The target is polyhydroxyalkanoic acid synthase, or possibly one domain of it.

Target sequence: MPSIDIRHKHAKPVKEAKIAVTEVAEEISRKFDLTWGWKGNTLHFERSGVNGKIALEKDQVHVTAELGFLLSMLKPAVEKEIEKRLVQHFGTV

Starting nanobody, numbered sequentially along the chain: QVQLVESGGGLVQAGGTLKLSCAASGSDLTIVRNAWYRQAPGKQRELVASIASTGITDYADSVKGRFTISKDNAENTLYLRMNSLKPEDTAVYYCKALVLDDDDAEHYWGQGTQVTVSS

A model of the two together, with the target as the first chain:
């Protein structure tokens, strides 16, 4: 079971959605010191104690992540930042 | 390929103003994010300001209220207006672009422009 599981609706064409996901990933990675890269329509991100992905689907963005035991108390902060950046780049539905 | 060329650096007295420019060139440019970084001698390169394709900006605390990042999308030119300059702002300033293609994203860097603030 992933520690983080966020679904955010969107209506962007795929190219625009990829740009927005890339911006979210860059912002999150800078704050939490992650590395990331695309594999198809799924962006993977990681660091020691964090492993996650942002799956770009036709009508939603699905973020899942596993936080290691020592980082589990950061879950609320990580979730809040992801949600903030998703709203900034995709808007609210 | 993306090429970034900075300009506008120089020597300025404390309290002064400079405006840096970074011209981006290349075919099929999808720039996701631009940023200014700086590196003082003997120090690590640090983020100064960034601007997303949406116009959302972010600033280092040390420059908030004094520096303004902006972008001209029609000319693919990034700007940094630096007001109330201090000797601590002395550094080489680098332009950075995050560029997306269909398969991946890459960071590109300019060569840097020197800013020197005398007391």
């Amino acid at each position: 079971m992933p520690s983080i599981d966020i679904r955010h609706k969107h209506a962007k064409p795929v190219k625009e959605a990829k740009i927005a996901v890339t911006e979210v990933a860059e912002e999150i990675s800078r704050k939490f010191d992650l590395t990331w890269g695309w594999k198809g329509n799924t962006l993977h991100f990681e660091r020691s104690g964090v492993n996650g992905k942002i799956a770009l689907e036709k009508d939603q963005v699905h973020v899942t992540a596993e936080l290691g035991f020592l980082l589990s108390m950061l879950k609320p902060a990580v979730e809040k930042e992801i949600e903030k950046r998703l709203v900034q780049h995709f808007g609210t539905v | 390929q993306v090429q970034l060329v900075e300009s506008g650096g120089g020597l300025v007295q404390a309290g002064g103003t400079l405006k840096l420019s970074c011209a981006a060139s290349g075919s099929d440019l999808t720039i996701v994010r631009n940023a200014w970084y700086r590196q003082a001698p003997g120090k690590q390169r640090e983020l100064v300001a960034s601007i997303a394709s949406t116009g959302i900006t972010d600033y280092a605390d040390s420059v908030k209220g004094r520096f303004t990042i902006s972008k001209d999308n029609a000319e693919n030119t990034l700007y940094l207006r630096m007001n109330s300059l201090k000797p601590e702002d002395t550094a080489v300033y680098y332009c950075k672009a995050l560029v997306l293609d269909d398969d991946d994203a890459e960071h590109y860097w300019g060569q840097g422009t020197q800013v020197t603030v005398s007391s």

All structures and outcomes here come from computed predictions, and none rests on a measured affinity.

The first mutant carries A52F in CDR2, where the binder's Ala52 only grazes the target's Glu23 and His89. Predicted binding is essentially unchanged. The ring packs on both residues and on Glu26 and Glu27, but the binder's Val32 loses target Ile19, and its Arg33 switches salt bridges from Glu27 to Glu26. Gains and losses may cancel, and the starting design remains the incumbent.

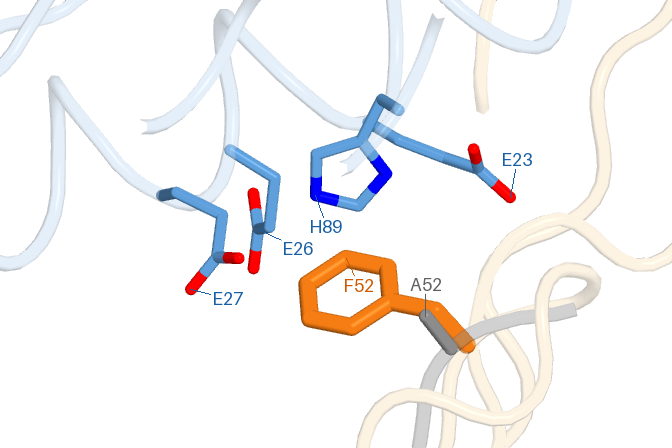
A52F is shown near target Glu23, Glu26, Glu27 and His89, with the old side chain gray, the new one orange and target residues blue. Dashes in these pictures mark polar contacts in a single prediction; some don't hold up in repeat predictions, and the text doesn't count them.

The next mutant pairs A52F with T54D, also in CDR2; like Ala52, Thr54 lightly touches the target's Glu23 and His89. The calculation is indifferent to the pair. Phe52 packs on target Glu23, Glu27 and His89, and the binder's Arg33 again moves to Glu26. Asp54 hydrogen-bonds to His89 but sits near the like charge of Glu23, a possible offset.

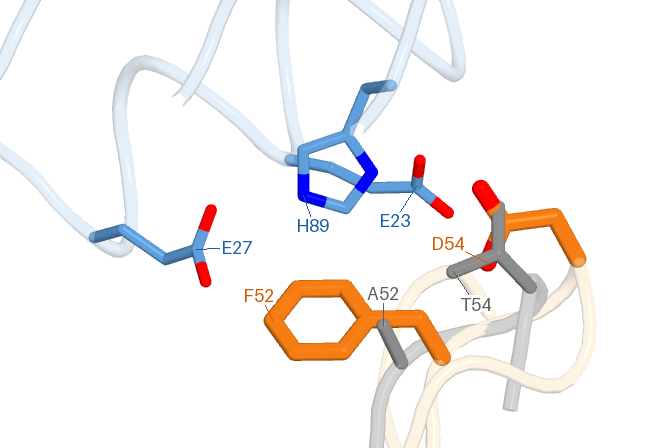
A52F and T54D are shown with target Glu23, Glu27 and His89.

In CDR1, T30V replaces a threonine that packs on the target's Ile19. No clear change in binding is predicted. Valine, similar in shape, keeps the contact, which suggests that the threonine hydroxyl contributes little.

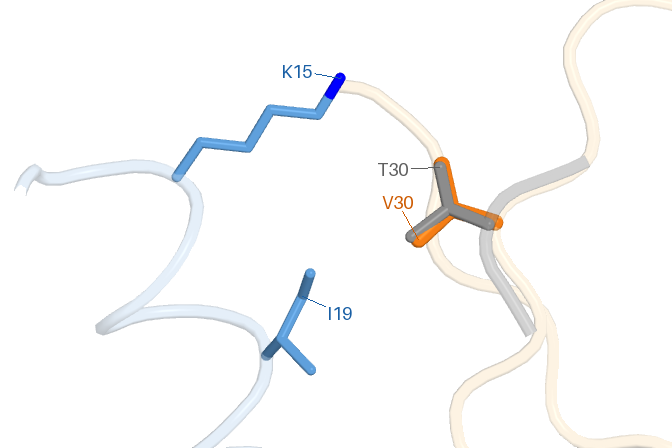
T30V is shown with target Lys15 and Ile19.

H107N alters a CDR3 histidine that just brushes the target's Glu26. This mutant is computed to be level with the incumbent. Asn107 makes no steady target contact, but there was probably little to lose.

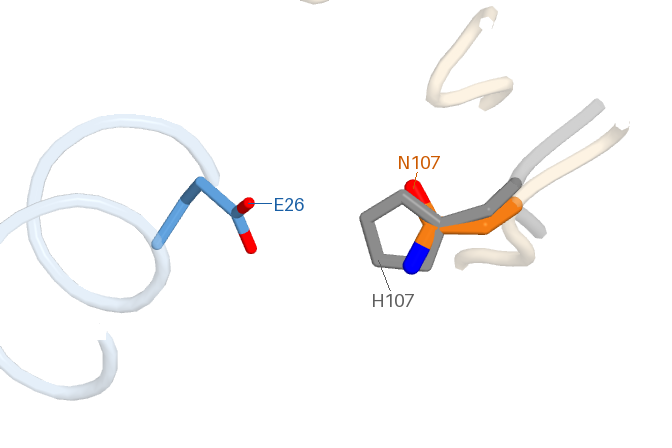
H107N is shown with target Glu26.

T30I puts a larger branched side chain in place of the threonine resting on target Ile19. The prediction hardly moves. Isoleucine packs on the same residue, and its extra bulk finds no new partner.

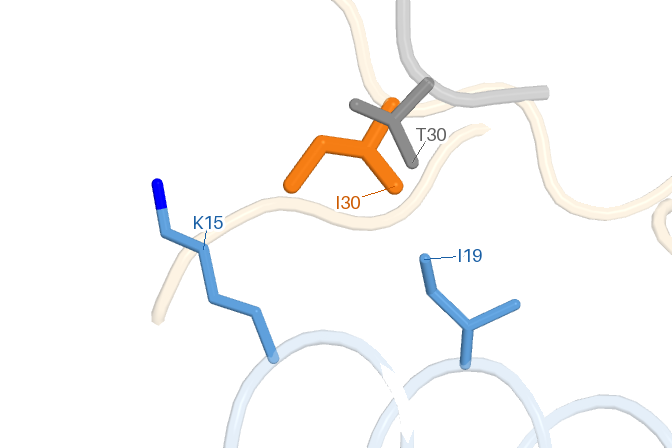
T30I is shown with target Lys15 and Ile19.

I56L changes the branching of a CDR2 residue that packs on the target's Gln88. The calculation neither favors nor disfavors it. Leucine retains the contact, so the exact shape seems unimportant here.

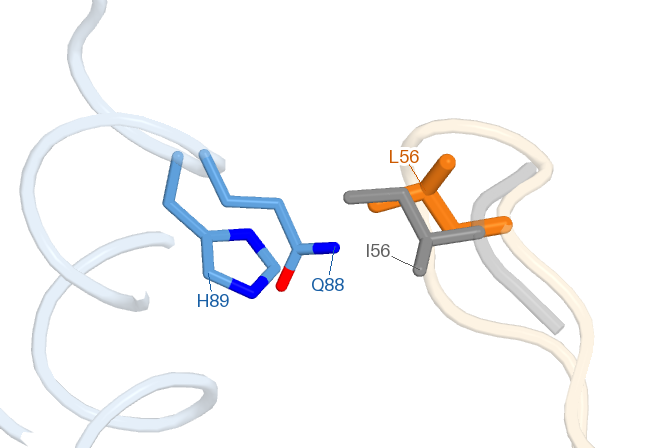
I56L is shown with target Gln88 and His89.

L98G and D104M come together in CDR3. Leu98 packs on the target's Thr22, Glu26 and Trp36, whereas Asp104 barely reaches Trp38. The mutant is predicted to diminish binding greatly. No reliable bound arrangement emerges, so new contacts cannot be assigned. Glycine removes a side chain that spans the target's helix and strand and may also loosen the loop, but D104M could share responsibility.

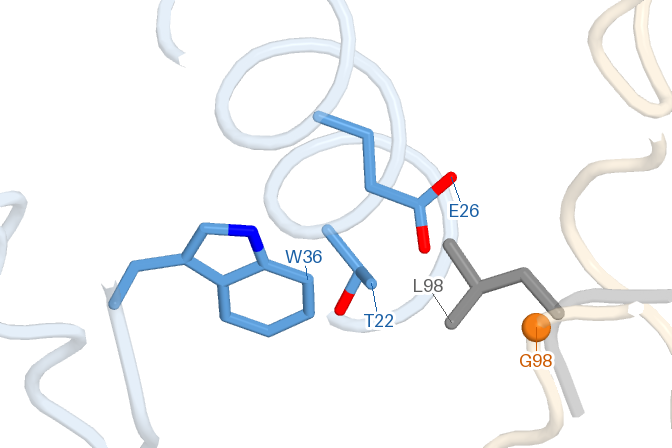
L98G is shown with target Thr22, Glu26 and Trp36.

L98A shortens the same leucine and is paired with D103S, at a CDR3 aspartate in marginal contact with target Trp38. This pair is strongly disfavored by the calculation, and again the binder cannot be placed with confidence. Both mutants lose hydrophobic bulk at position 98, which makes that the likely cause, although neither isolates it.

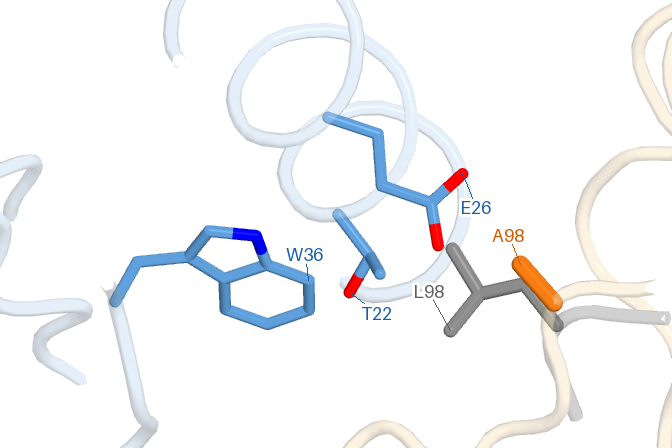
L98A is shown with target Thr22, Glu26 and Trp36.

S53N replaces a CDR2 serine that hydrogen-bonds to the target's Glu23 through both backbone and side chain. Predicted binding holds steady. Asparagine keeps the backbone bond and packs on target Ile19, perhaps compensating for the lost side-chain bond. The starting design is still the incumbent.

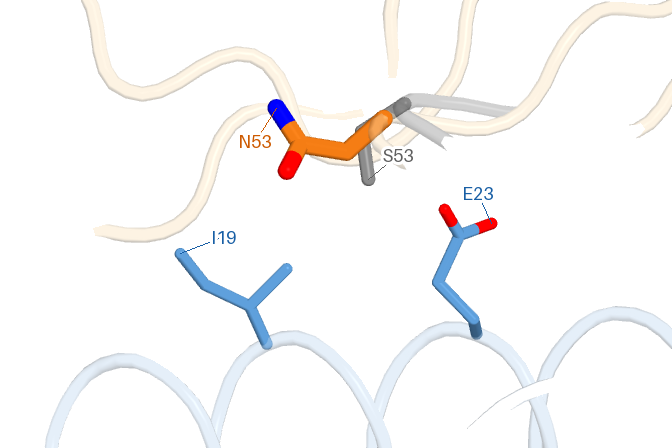
S53N is shown with target Ile19 and Glu23.

The next mutant combines R33T in CDR1 with L98I in CDR3. Arg33 packs on and forms a salt bridge with the target's Glu27, but also lies near the target's positively charged Arg30; Leu98 packs on Thr22, Glu26 and Trp36. The combination is predicted to boost binding greatly and becomes the incumbent. Thr33 only skims target Glu23, while Ile98 keeps Glu26 and Trp36. Elsewhere, the binder's Ile56 gains packing on target His89, and its Asp58 gains a salt bridge to Arg85. Removing a bulky positive group near Arg30 may let the binder seat better, although this mutant alone cannot separate the two mutations.

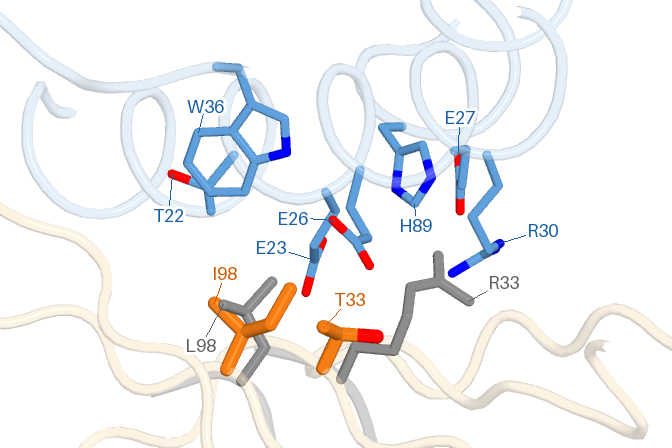
L98I and R33T are shown with target Thr22, Glu23, Glu26, Glu27, Arg30, Trp36 and His89.

T54D is now made singly on the new incumbent, where Thr54 grazes the target's Glu23. The calculation favors it, and it is carried forward alongside R33T and L98I. Asp54 hydrogen-bonds to target His89, which apparently outweighs its nearness to the negative Glu23. The same bond brought no net gain in the design with Phe52 and Arg33, so its value seems to depend on its surroundings.

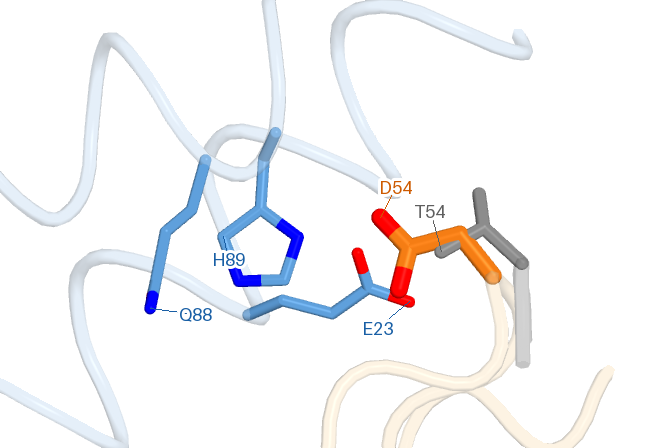
T54D is shown with target Glu23, Gln88 and His89.

A52F is next combined with D58E, both in CDR2. Ala52 now packs on the target's Glu23, and Asp58 forms salt bridges with Arg30 and Arg85 while lying near Glu27. Predicted binding falls sharply. Glu58 keeps Arg85 and stays near Glu27, but loses Arg30. Phe52 packs on target Glu23, Glu27 and His89, while the binder's Ile56 shifts from His89 to Gln88. Either the lost salt bridge or crowding by the ring could be responsible.

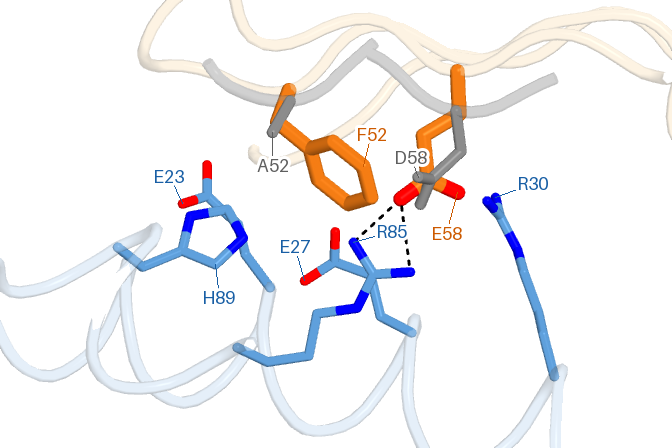
A52F and D58E are shown with target Glu23, Glu27, Arg30, Arg85 and His89.

T33R restores the original arginine in place of a threonine that, in this incumbent, barely meets the target's Glu26. The reversion is heavily disfavored by the calculation. Arg33 recovers its packing and salt bridge with target Glu27, along with its closeness to Arg30. The binder's Ile56 gains Gln88, but its Ser50 loses a hydrogen bond to Arg30, and Ile98 and His107 both lose Trp36. This single mutation points to R33T as the main source of the earlier gain: the arginine's salt bridge appears to come at the price of repulsion and a poorer fit elsewhere.

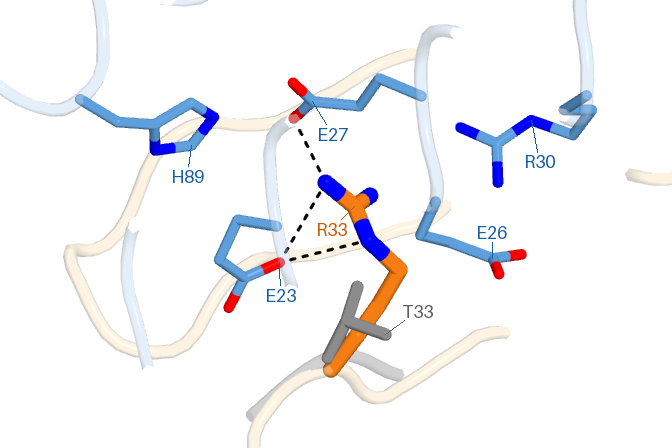
T33R is shown with target Glu23, Glu26, Glu27, Arg30 and His89.

D103G removes the CDR3 side chain that brushes the target's Trp38. The computed outcome matches that of the incumbent. Gly103 makes only glancing contact with target Lys18 and Trp38. The aspartate thus seems dispensable, which strengthens the case that L98A caused the loss in the L98A and D103S mutant.

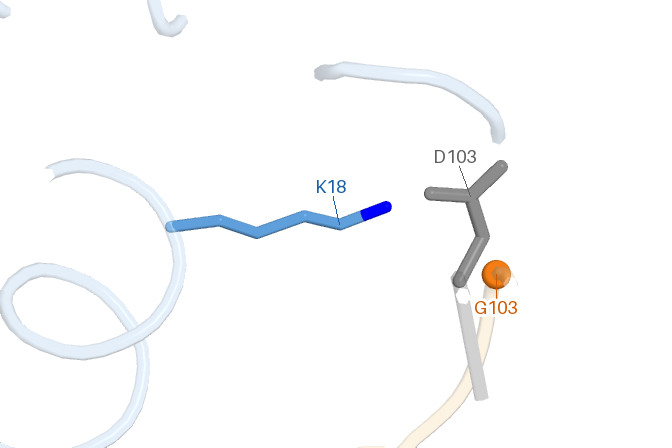
D103G is shown with target Lys18.

T30M introduces a long, flexible side chain where threonine packs on target Ile19. It leaves predicted binding about where it was. Methionine keeps Ile19 and reaches Lys15, and the binder's Ile56 gains target Gln88. The contacts do not explain why these additions bring no benefit.

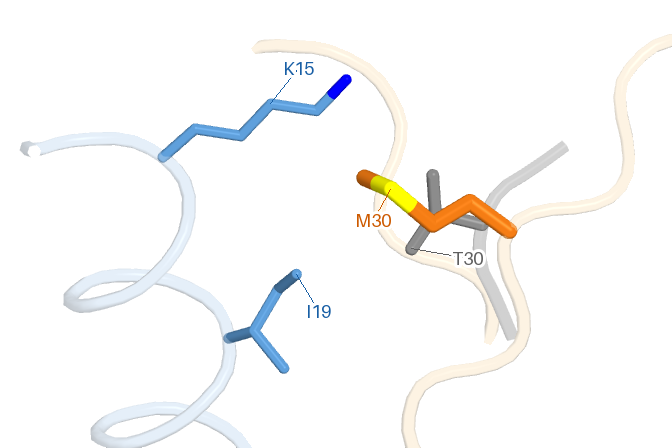
T30M is shown with target Lys15 and Ile19.

I98L is paired with D103G; Ile98 packs on the target's Glu26 and Trp36, and Asp103 grazes Trp38. The calculation finds no clear difference. Leu98 holds both contacts and Gly103 skims target Lys18 and Trp38, although the binder's His107 loses Trp36. Since D103G is neutral by itself, leucine and isoleucine appear about equally suitable at position 98.

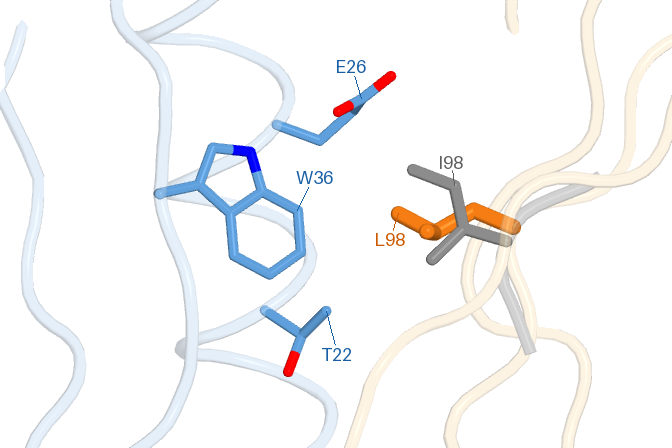
I98L is shown with target Thr22, Glu26 and Trp36.

A52F is made alone on the incumbent, replacing the alanine packed on target Glu23. It is predicted to diminish binding substantially. The ring packs on Glu23, Glu27 and His89, and the binder's Ile56 again leaves His89 for Gln88. Phenylalanine was tolerated in the starting design, where Ala52 scarcely touched the target, so the improved interface may simply leave less room for it. A52F suffices for a large loss, which leaves the separate effect of D58E unknown.

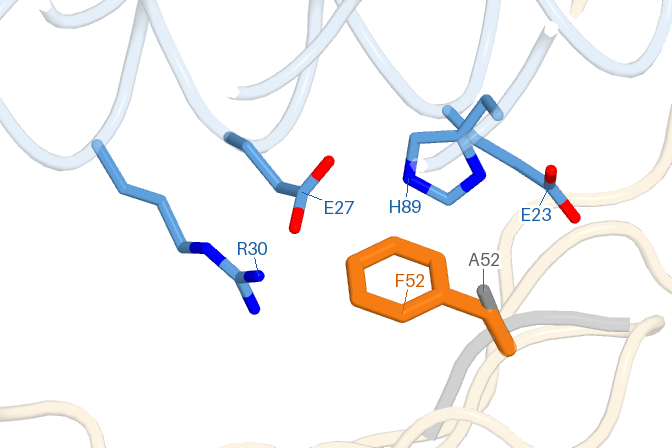
A52F is shown with target Glu23, Glu27, Arg30 and His89.

The best design overall carries R33T, T54D and L98I. It is predicted to bind far better than the start, and its interface is modelled with confidence.

Final sequence: QVQLVESGGGLVQAGGTLKLSCAASGSDLTIVTNAWYRQAPGKQRELVASIASDGITDYADSVKGRFTISKDNAENTLYLRMNSLKPEDTAVYYCKAIVLDDDDAEHYWGQGTQVTVSS

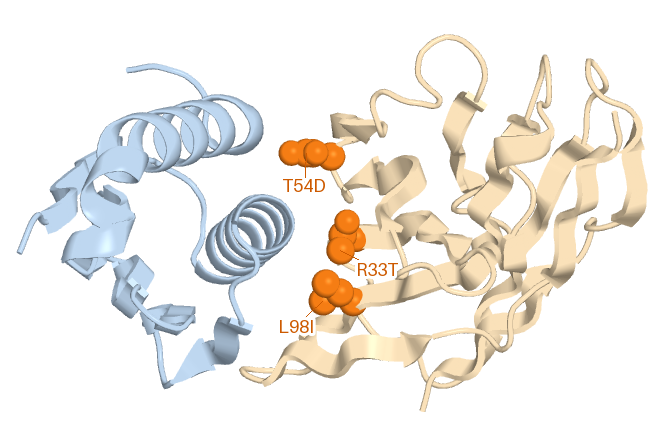
The whole final complex is shown with the target pale blue, the binder pale orange and the side chains that differ from the start as orange spheres.

The predictions favor a binder that combines hydrophobic packing with carefully placed charges. Position 98 appears to need a bulky aliphatic side chain, leucine or isoleucine, against the target's Glu26 and Trp36, with the binder's Ala105 and His107 also covering Trp36. Along the target helix, the binder's Thr30, Val32 and Leu100 pack around Ile19, Ser53 hydrogen-bonds to Glu23, and Lys96 pairs with Glu26. The target's Arg30 is met by the binder's Leu47, Ser50 and Asp58, the last also bridging to Arg85. The target's His89 receives packing from Ile56 and a hydrogen bond from Asp54. Several of these binder residues, including Val32, Lys96 and Leu100, were never varied, so their roles rest on modelled contacts alone.

The calculation prefers a small, uncharged threonine at position 33 and, with that in place, alanine at 52 and aspartate at 54. Positions 30, 53, 56, 103 and 107 tolerate the single mutations tried without a clear gain. It disfavors arginine at 33 near the target's Arg30, phenylalanine at 52 in the improved interface and, most likely, glycine or alanine at 98.